The target is the probable GTP-binding protein EngB from Verrucomicrobiota, and the binder is a nanobody (VHH). The site spans several helices and nearby loops, with a mixture of hydrophobic, polar and charged side chains.

Target sequence: MKIDSARFIASATDLEACPPSNQPEFAFVGRSNVGKSSLINMLTNSKQLAKTSGTPGKTKLINLFRINNAWTLVDLPGYGYAKLSKQKQHDFNIHVSEYLNERENLKHIFLLVDSMLEPLDGDLAFAEWLQECGLPYSIIFTKTDRSSDAKVKNHSGQFLQGCEAWGLKPHNTYSCSAKTKQGRGQIMKWIESQLPKKKKGKTSPTINVGWMKKR

Starting nanobody: QVQLQESGGGLVQPGGSLRLSCAASGFTVSRRIMSWVRQAPGEGREWVSDIDVDDGGTFYADSVKGRFTIARDNVKNTLYLLMDSLKSDDTAVYYCARGNPFYPPLSVSELSHWGQGTQVTVSS

Folding the sequences together gives this model.
């Protein structure tokens, strides 16, 4: 997919604040510090479309970006903040859960997993929850340039073995580096294949339909 | 499918100790936030404790803080509630329940799967 435009639409605190749209949405989610903002910027050929924020306790927002006036990239808040109060953990994450379950035009979820780390039960548990909810998802292994090819293959292989052991069936898996642009073409080509086809046949019946169209 | 079964309840004197167990099948207890909830006679369900995914962060109701400890054994796929310094007010049916992977529940309605419960009776 060639990127002709990538524009910020909105930041939303919850699903209700998300603008209504008929365009397909593709969401990106993962642990805090998984490299999501850098990946989004790489995918969209943007310098700072998605901001990298390291500020703890900042309000978590759902960020929506329109891509090629054809689809929306959704940047969901990260999960896995340690040592927060029960109330704060709930307040930060309930709106992500509501968006994922209730957003009607959500087409796919990309779960980002840090390839530098051995599998975390939290990431596997998130994938299991997506599948139990009947939500369509794929895995993106991030930061693949930060370790040897052997270590990346070992960690991603262990994660996928964990998925198999848990009965999880992600639609696709990708290996990505925001630094080297590895995986960009594959992800963007797949997203393009999921967009509505531009040509609908004008499937009027062979009957006299001119008056029906012009009404 | 997902099943939870509590055990370890019984009759104990005030000041005594008890360990409840919750055997899980159909999932791994480390994959979800797990909760203990109790129901005293004639009362609604009261949240007792949660244990988080990953690093095992824990939360306790003020009524049990410092006396109760939630723990899990991933090898046995079992959740525990270690109860010390028991009081008559701790008399209840104790349930384990499964939460989501995102956040600890603020109400019992956010829990999805429940065990059958185990009776704890604290009496002199």
């Amino acid at each position: 997919m060639k990127i002709d435009s990538a524009r910020f639409i909105a930041s939303a605190t919850d699903l209700e604040a998300c603008p209504p749209s008929n365009q397909p949405e593709f969401a990106f989610v993962g642990r805090s510090n998984v490299g999501k903002s850098s990946l989004i910027n790489m995918l969209t050929n943007s310098k700072q479309l998605a901001k990298t924020s390291g500020t703890p306790g900042k309000t978590k927002l759902i960020n929506l970006f329109r891509i090629n006036n054809a689809w929306t990239l959704v940047d969901l808040p990260g999960y896995g903040y340690a040592k927060l109060s029960k109330q704060k953990q709930h307040d930060f994450n309930i709106h992500v859960s509501e968006y994922l379950n209730e957003r009607e035009n959500l087409k796919h979820i990309f779960l980002l997993v840090d390839s530098m780390l051995e599998p975390l039960d939290g990431d596997l548990a998130f994938a299991e929850w997506l599948q139990e909810c009947g939500l369509p998802y794929s895995i993106i292994f991030t930061k693949t340039d930060r370790s040897s090819d052997a270590k990346v293959k070992n960690h991603s292989g262990q994660f996928l073995q964990g998925c198999e052991a848990w009965g999880l069936k992600p639609h696709n898996t990708y290996s990505c580096s925001a630094k080297t642009k590895q995986g960009r073409g594959q992800i963007m080509k797949w997203i393009e294949s999921q967009l509505p086809k531009k040509k609908k046949g004008k499937t009027s019946p062979t009957i006299n339909v001119g008056w029906m169209k012009k009404r | 499918q997902v099943q939870l079964q509590e055990s370890g309840g019984g009759l104990v004197q005030p000041g005594g100790s008890l360990r409840l167990s919750c055997a899980a099948s159909g999932f791994t207890v480390s994959r979800r936030i797990m909760s203990w909830v109790r129901q005293a006679p004639g009362e609604g369900r009261e949240w007792v404790s949660d244990i988080d995914v990953d690093d095992g962060g824990t939360f306790y109701a003020d009524s049990v803080k410092g006396r109760f400890t939630i723990a899990r054994d991933n090898v046995k796929n079992t959740l525990y509630l270690l109860m010390d310094s028991l009081k008559s007010d701790d008399t209840a049916v104790y349930y384990c329940a499964r939460g989501n992977p995102f956040y600890p529940p603020l109400s019992v309605s956010e829990l999805s799967h429940w065990g059958q419960g185990t009776q704890v009776t604290v009496s002199s």

Residues are numbered sequentially along each chain, without an antibody scheme. At the start, the binder's CDR3 lies along the target helix bearing Lys86, His90 and Ile94 and reaches across to Trp129. CDR1 and part of CDR2 face an acidic stretch of the target that includes Asp121, Glu128 and Glu132. All structures and binding effects are computed rather than measured, and may be mistaken.

## Design 1: Asp52Ser

Asp52, in the binder's CDR2, only grazes target Gln89. Swapping it for serine is predicted to be advantageous, and this design becomes the baseline. Serine makes the same marginal contact, so the contacts do not explain the gain, although shedding a charge near the interface may help.

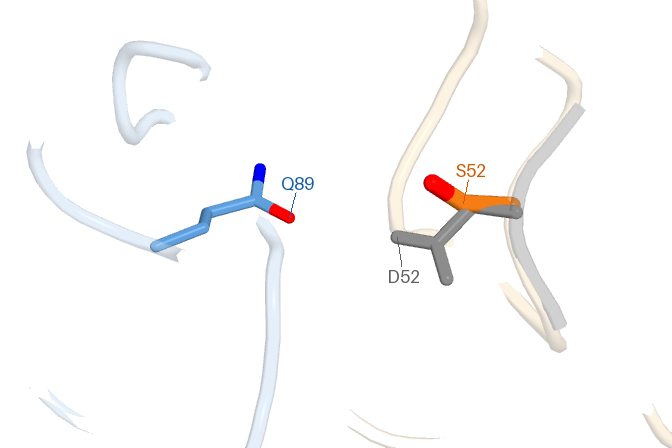
Asp52Ser beside target Gln89, with the old side chain gray, the new one orange and target residues blue. Each close-up shows one of several predicted models, with close polar atoms joined by dashes; some don't hold up in repeat predictions, and the text doesn't count them.

## Design 2: Ile33Leu/Tyr103Trp/Glu110Ala

In CDR3, Tyr103 rests against target His90, Asn93 and Ile94, and Glu110 hydrogen-bonds to His90; Ile33 in CDR1 has no stable contact. Computed binding goes down sharply, and the baseline stands. The variant cannot be placed reliably on the target. An oversized ring or the loss of the hydrogen bond could be responsible, but the three swaps cannot be separated.

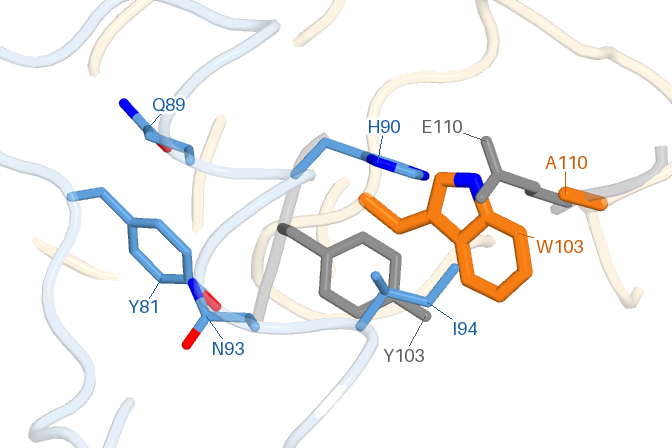
Tyr103Trp and Glu110Ala laid onto the earlier pose, near target His90, Asn93 and Ile94.

## Design 3: Thr28Pro

Thr28 in CDR1 lies against target Trp166. With proline here, the nanobody is predicted to bind more tightly, and the swap is kept. Proline meets the same tryptophan; its ring may suit the aromatic surface better or stiffen the loop in a useful shape.

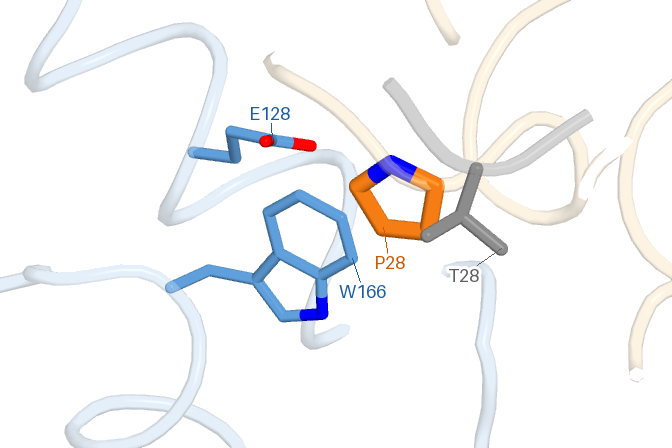
Thr28Pro with target Glu128 and Trp166.

## Design 4: Ser52Gly

This swap removes the binder's Ser52 side chain, which brushes target Gln89. Predicted affinity is essentially unchanged, and serine stays. Glycine has no lasting contact, while binder Asp55 gains a salt bridge to target Arg31. The serine hydroxyl thus seems dispensable here, suggesting that the earlier gain came from removing aspartate.

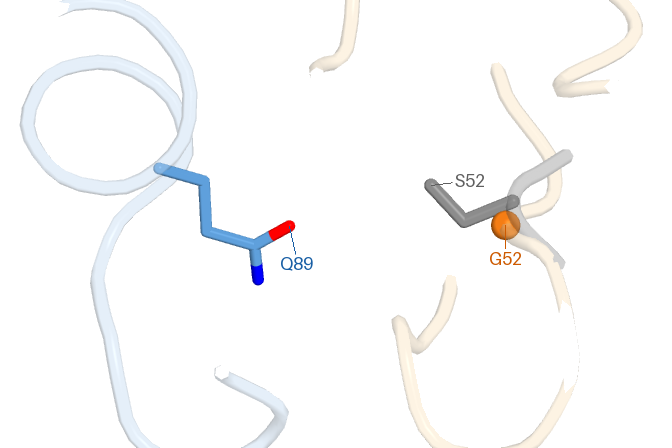
Ser52Gly next to target Gln89.

## Design 5: Arg31Leu/Ser52Asp/Leu106Glu

The binder's Arg31, in CDR1, contacts target Leu124 and Ala125. Ser52 sits at the edge of target Gln89, and Leu106 in CDR3 covers target Lys86, Gln87 and His90. The combination is predicted to be damaging and is dropped.

Leu31 adds target Asp121, Glu128 and Trp166 to its contacts, but Glu106 retains only His90, and binder Gly56 loses its backbone hydrogen bond to Gln89. Restoring Asp52 probably contributes, given design 1, and reduced packing at position 106 may add to the cost.

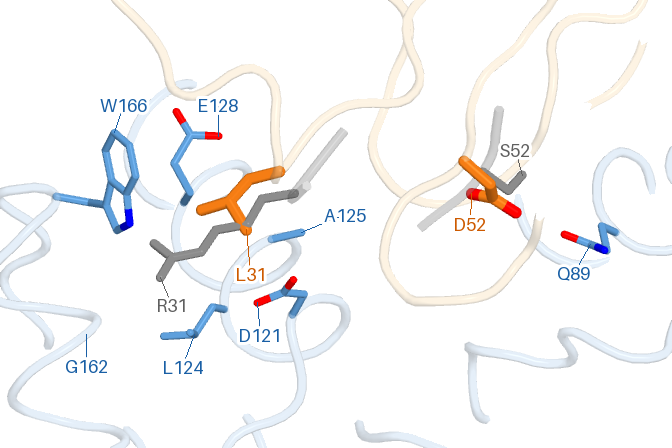
Arg31Leu and Ser52Asp with target Gln89, Asp121, Leu124, Ala125, Glu128 and Trp166.

## Design 6: Arg31Tyr/Arg32Phe/Phe59Trp

Binder Arg31 lies on target Leu124 and Ala125. Its neighbour Arg32 forms salt bridges with target Glu128 and Glu132, hydrogen-bonds to the Ala125 backbone and leans on Trp129. Phe59 in CDR2 meets target Lys86 and Gln89. Predicted affinity is lower, so none of the swaps is kept.

Tyr31 adds a contact with target Asp121, and Trp59 a hydrogen bond to the backbone of target Leu84, but Phe32 touches only Glu128. The lost salt bridges plausibly outweigh the gains.

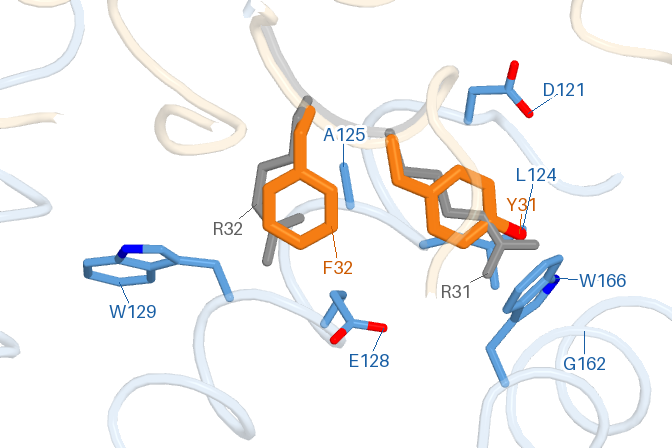
Arg31Tyr and Arg32Phe facing target Asp121, Leu124, Ala125, Glu128 and Trp129.

## Design 7: Arg32His

Here binder Arg32, the partner of target Glu128 and Glu132, changes alone. The design is predicted to bind more weakly, and arginine stays. Histidine hydrogen-bonds to Glu128 but loses both salt bridges and the contacts with target Ala125 and Trp129. Shorter and mostly neutral, it probably cannot replace a long cation between two carboxylates.

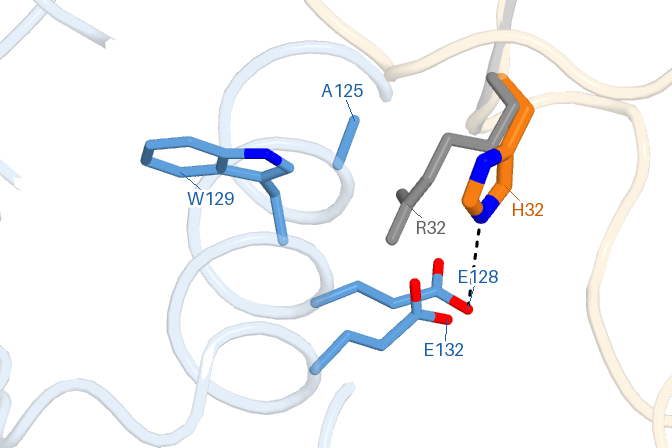
Arg32His among target Ala125, Glu128, Trp129 and Glu132.

## Design 8: Ser52Tyr/Pro105Glu

Binder Ser52 lightly touches target Gln89, and the backbone of Pro105 in CDR3 hydrogen-bonds to target Lys86. Computed binding goes down, leaving the baseline in place.

Glu105 preserves the backbone bond and Tyr52 presses against Gln89, but binder Gly56 and Glu110 lose their hydrogen bonds to target Gln89 and His90, respectively. Tyrosine may crowd its neighbours, or removing proline may loosen CDR3.

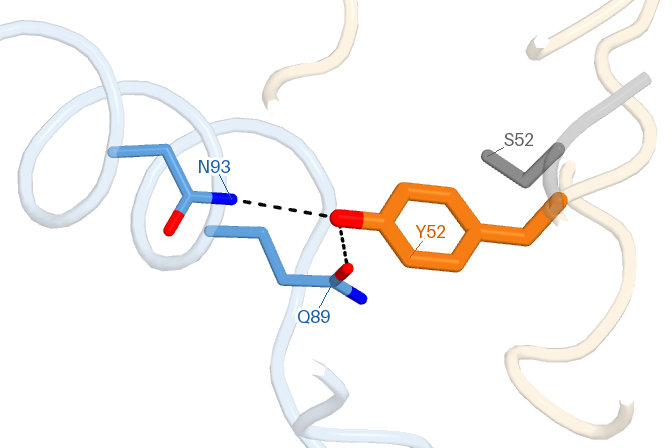
Ser52Tyr with target Gln89 and Asn93.

## Design 9: Arg31Leu/Asp55Glu

Binder Arg31 contacts target Leu124 and Ala125, while Asp55 in CDR2 skims the target's own Arg31 and Ala82. The pair is predicted to be tolerated, with no clear gain, and is not adopted. Leu31 adds target Asp121, and Glu55 just reaches target Tyr81. The positive charge at binder position 31 appears unnecessary, unlike that at 32.

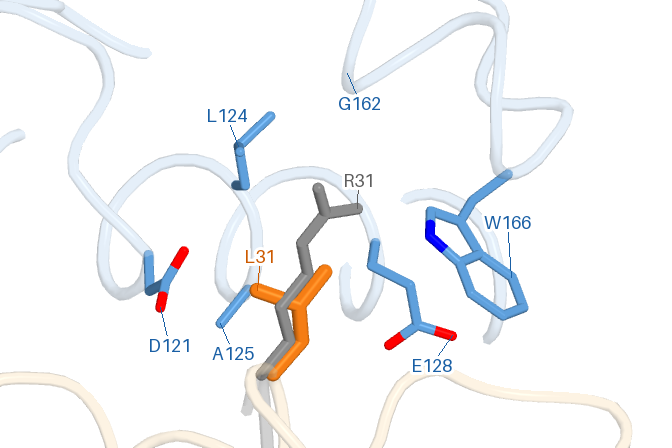
Arg31Leu in the binder, near target Asp121, Leu124 and Ala125.

## Design 10: Arg31Leu/Pro101Tyr/Tyr103Phe

The same swap at binder position 31 now accompanies two in CDR3. Pro101 sits on target Ala125 and Trp129, and Tyr103 on target His90, Asn93 and Ile94. Predicted affinity is higher, and all three enter the baseline.

Leu31 again adds target Asp121, Tyr101 contacts target Ile94 and Ser97, and Phe103 adds Ser97 to the former partners. Backbone hydrogen bonds also shift: binder Asn100 gains one to target Trp129, and binder Phe102 exchanges target Asn93 for Tyr81. Since design 9 was neutral, a better-seated CDR3 is the likelier explanation, though neither of its swaps is isolated.

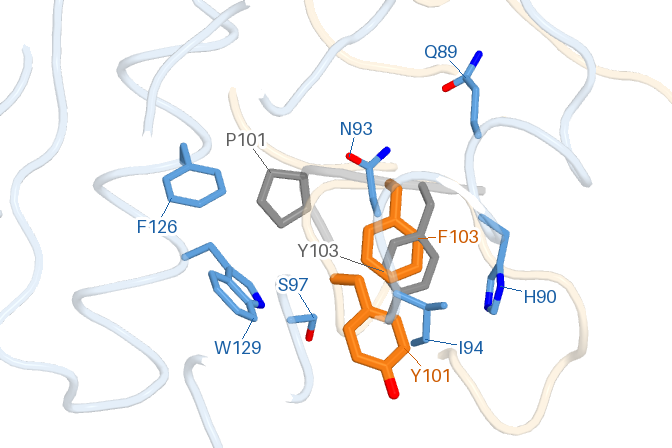
Tyr103Phe and Pro101Tyr with target His90, Asn93, Ile94, Ser97 and Trp129.

## Design 11: Ser30Gly/Gly99Thr

Ser30 in CDR1 scarcely reaches target Asp121, and Gly99 in CDR3 has no persistent contact. Computed binding goes up, and both swaps are carried forward. Neither new residue holds a target contact, but binder Pro28 now meets target Glu128, and binder Phe102 meets target Val96. The benefit may be indirect, through loop shape.

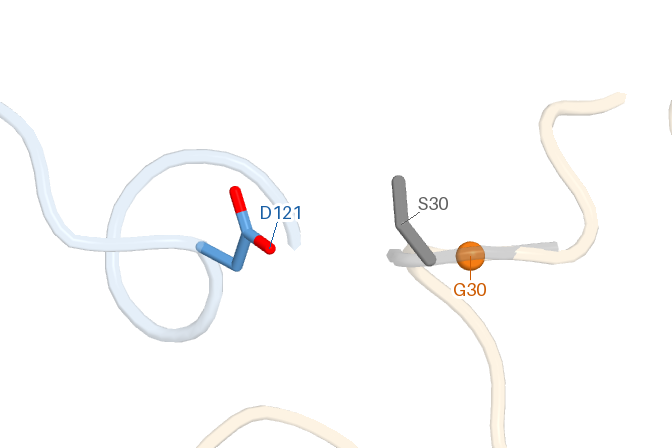
Ser30Gly beside target Asp121.

## Design 12: Asp55Gly/Asn100Ser

Binder Asp55 brushes target Tyr81, Ala82 and Lys83, and Asn100 bonds through its backbone to target Trp129. Computed binding stays about level, so the baseline is retained. Both new residues preserve these contacts, suggesting that neither original side chain is essential. Nearby, binder Val53 and Asp54 lose contact with target Asp121, removing a hydrogen bond but also a close approach of like charges.

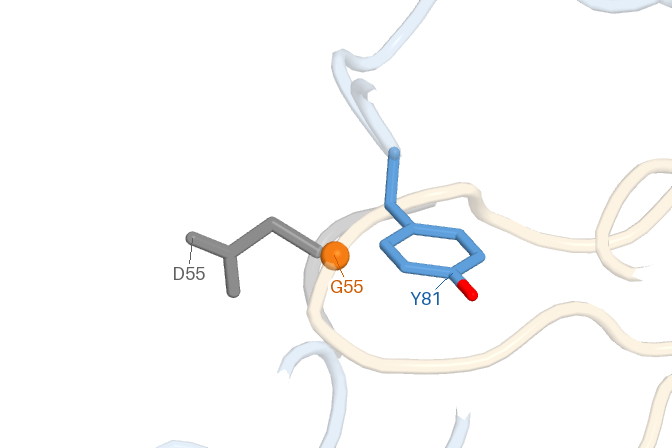
Asp55Gly next to target Tyr81.

## Design 13: Arg32Thr/Gly56Ser/Tyr101Ser

Binder Arg32 bridges target Glu128 and Glu132, Gly56 in CDR2 shares a backbone hydrogen bond with target Tyr81, and Tyr101 rests on target Ile94. This design is predicted to bind more weakly and is set aside.

Ser56 contacts target Ala82, while Thr32 and Ser101 only graze target Glu128 and Trp129, respectively. Binder Arg98 also loses its salt bridge to Glu132. Lost charge pairing is a likely cause, as in design 7, although the other swaps may contribute.

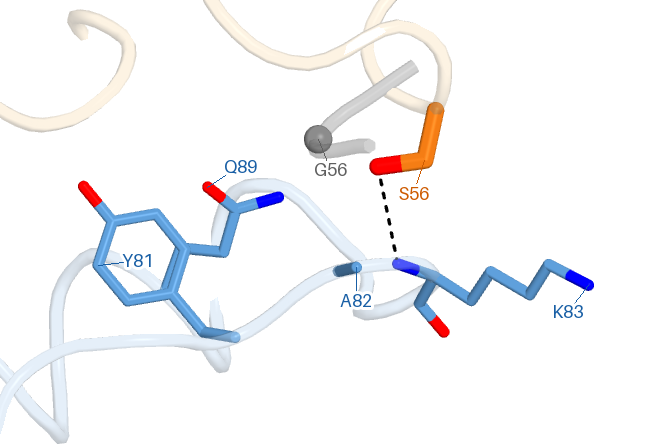
Gly56Ser near target Tyr81, Ala82, Lys83 and Gln89.

## Design 14: Ser52Asp/Tyr101Phe/Phe103Arg

Binder Ser52 skims target Tyr81 and Gln89, Tyr101 contacts target Ile94, and Phe103 covers target His90, Asn93, Ile94 and Ser97. Predicted affinity is much lower, and the baseline holds.

Arg103 hydrogen-bonds to His90 but gives up Asn93 and Ser97, while Phe101 and Asp52 make only faint contacts. Binder Gly56 and Phe102 both lose their backbone bonds to Tyr81. Placing a charge where an aromatic ring fitted may compound the cost of aspartate at 52.

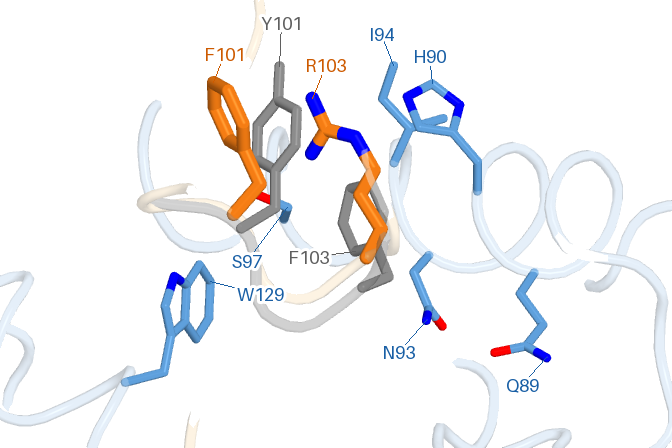
Phe103Arg and Tyr101Phe with target His90, Asn93, Ile94, Ser97 and Trp129.

## Design 15: Phe27Val/Leu31Asn/Tyr101Trp

In CDR1, Phe27 lightly touches target Trp166, and Leu31 lies on target Asp121, Leu124 and Ala125; in CDR3, Tyr101 meets target Ile94. The swaps are predicted to be severely damaging and are discarded.

Asn31 leaves its patch for Trp166, Val27 grazes target Glu128, and Trp101 adds target Ser97 and Trp129. Losing hydrophobic packing at 31 may matter, as may a reshaped CDR1 or crowding by tryptophan.

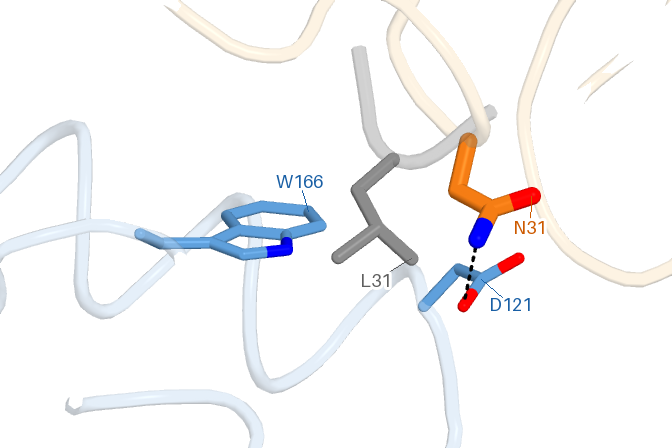
Leu31Asn near target Asp121 and Trp166, with the old binder laid onto the new pose.

## Design 16: Ile33Pro/Asn100Ser/Leu106Arg

Binder Ile33 now brushes target Tyr81, Asn100 makes its backbone bond to target Trp129, and Leu106 contacts target Lys86, Gln87 and His90. The nanobody is predicted to bind more tightly, and all three swaps are kept.

Pro33 has no stable contact, Ser100 keeps the backbone bond, and Arg106 retains only His90. Binder Ser52 gains a hydrogen bond to target Gln89, and binder Asp54 shifts from target Asp121 to Gly122. That shift also occurs in the neutral design 12, so the contacts offer no clear explanation.

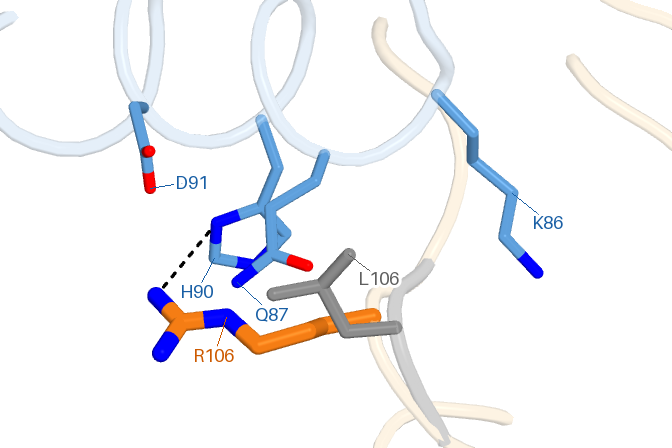
Leu106Arg with target Lys86, Gln87, His90 and Asp91.

## The resulting interface

Design 16 is the best overall, with a predicted affinity far higher than the starting nanobody's and a confidently modelled interface. It carries Thr28Pro/Ser30Gly/Arg31Leu/Ile33Pro/Asp52Ser/Gly99Thr/Asn100Ser/Pro101Tyr/Tyr103Phe/Leu106Arg.

Final sequence: QVQLQESGGGLVQPGGSLRLSCAASGFPVGLRPMSWVRQAPGEGREWVSDISVDDGGTFYADSVKGRFTIARDNVKNTLYLLMDSLKSDDTAVYYCARTSYFFPPRSVSELSHWGQGTQVTVSS

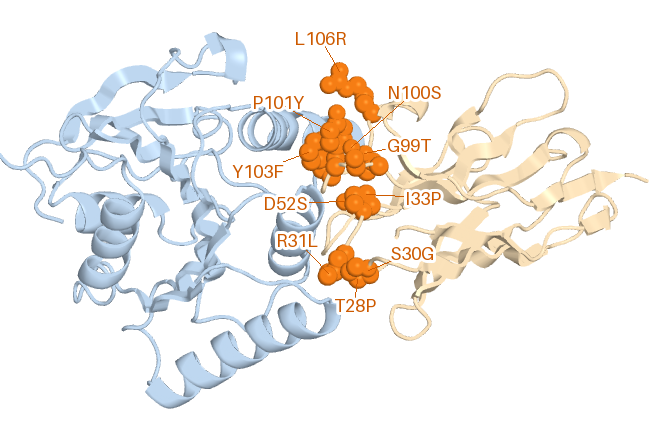
The final complex, with the target pale blue, the binder pale orange and side chains that differ from the start as orange spheres.

The predictions favor an aromatic CDR3 core, with Tyr101 on target Ile94 and Phe103 along the target helix from His90 to Ser97. Between them, binder Phe102 contacts target Tyr79, Tyr81, Phe126 and Trp129. Binder Asp50 and Arg98 add salt bridges to target Lys86 and Glu132, respectively, though these two residues and Phe102 are never varied.

Elsewhere in the binder, single swaps support arginine at 32 for target Glu128 and Glu132, proline at 28 against target Trp166, and a small, uncharged residue at 52. Leucine at 31 appears to suit target Leu124 and Ala125, but like the other retained swaps it is supported only in combination. The predictions argue against replacing Arg32 or placing aspartate at 52 and, less certainly, against a bulky residue at 52, asparagine at 31, and tryptophan or arginine at 103.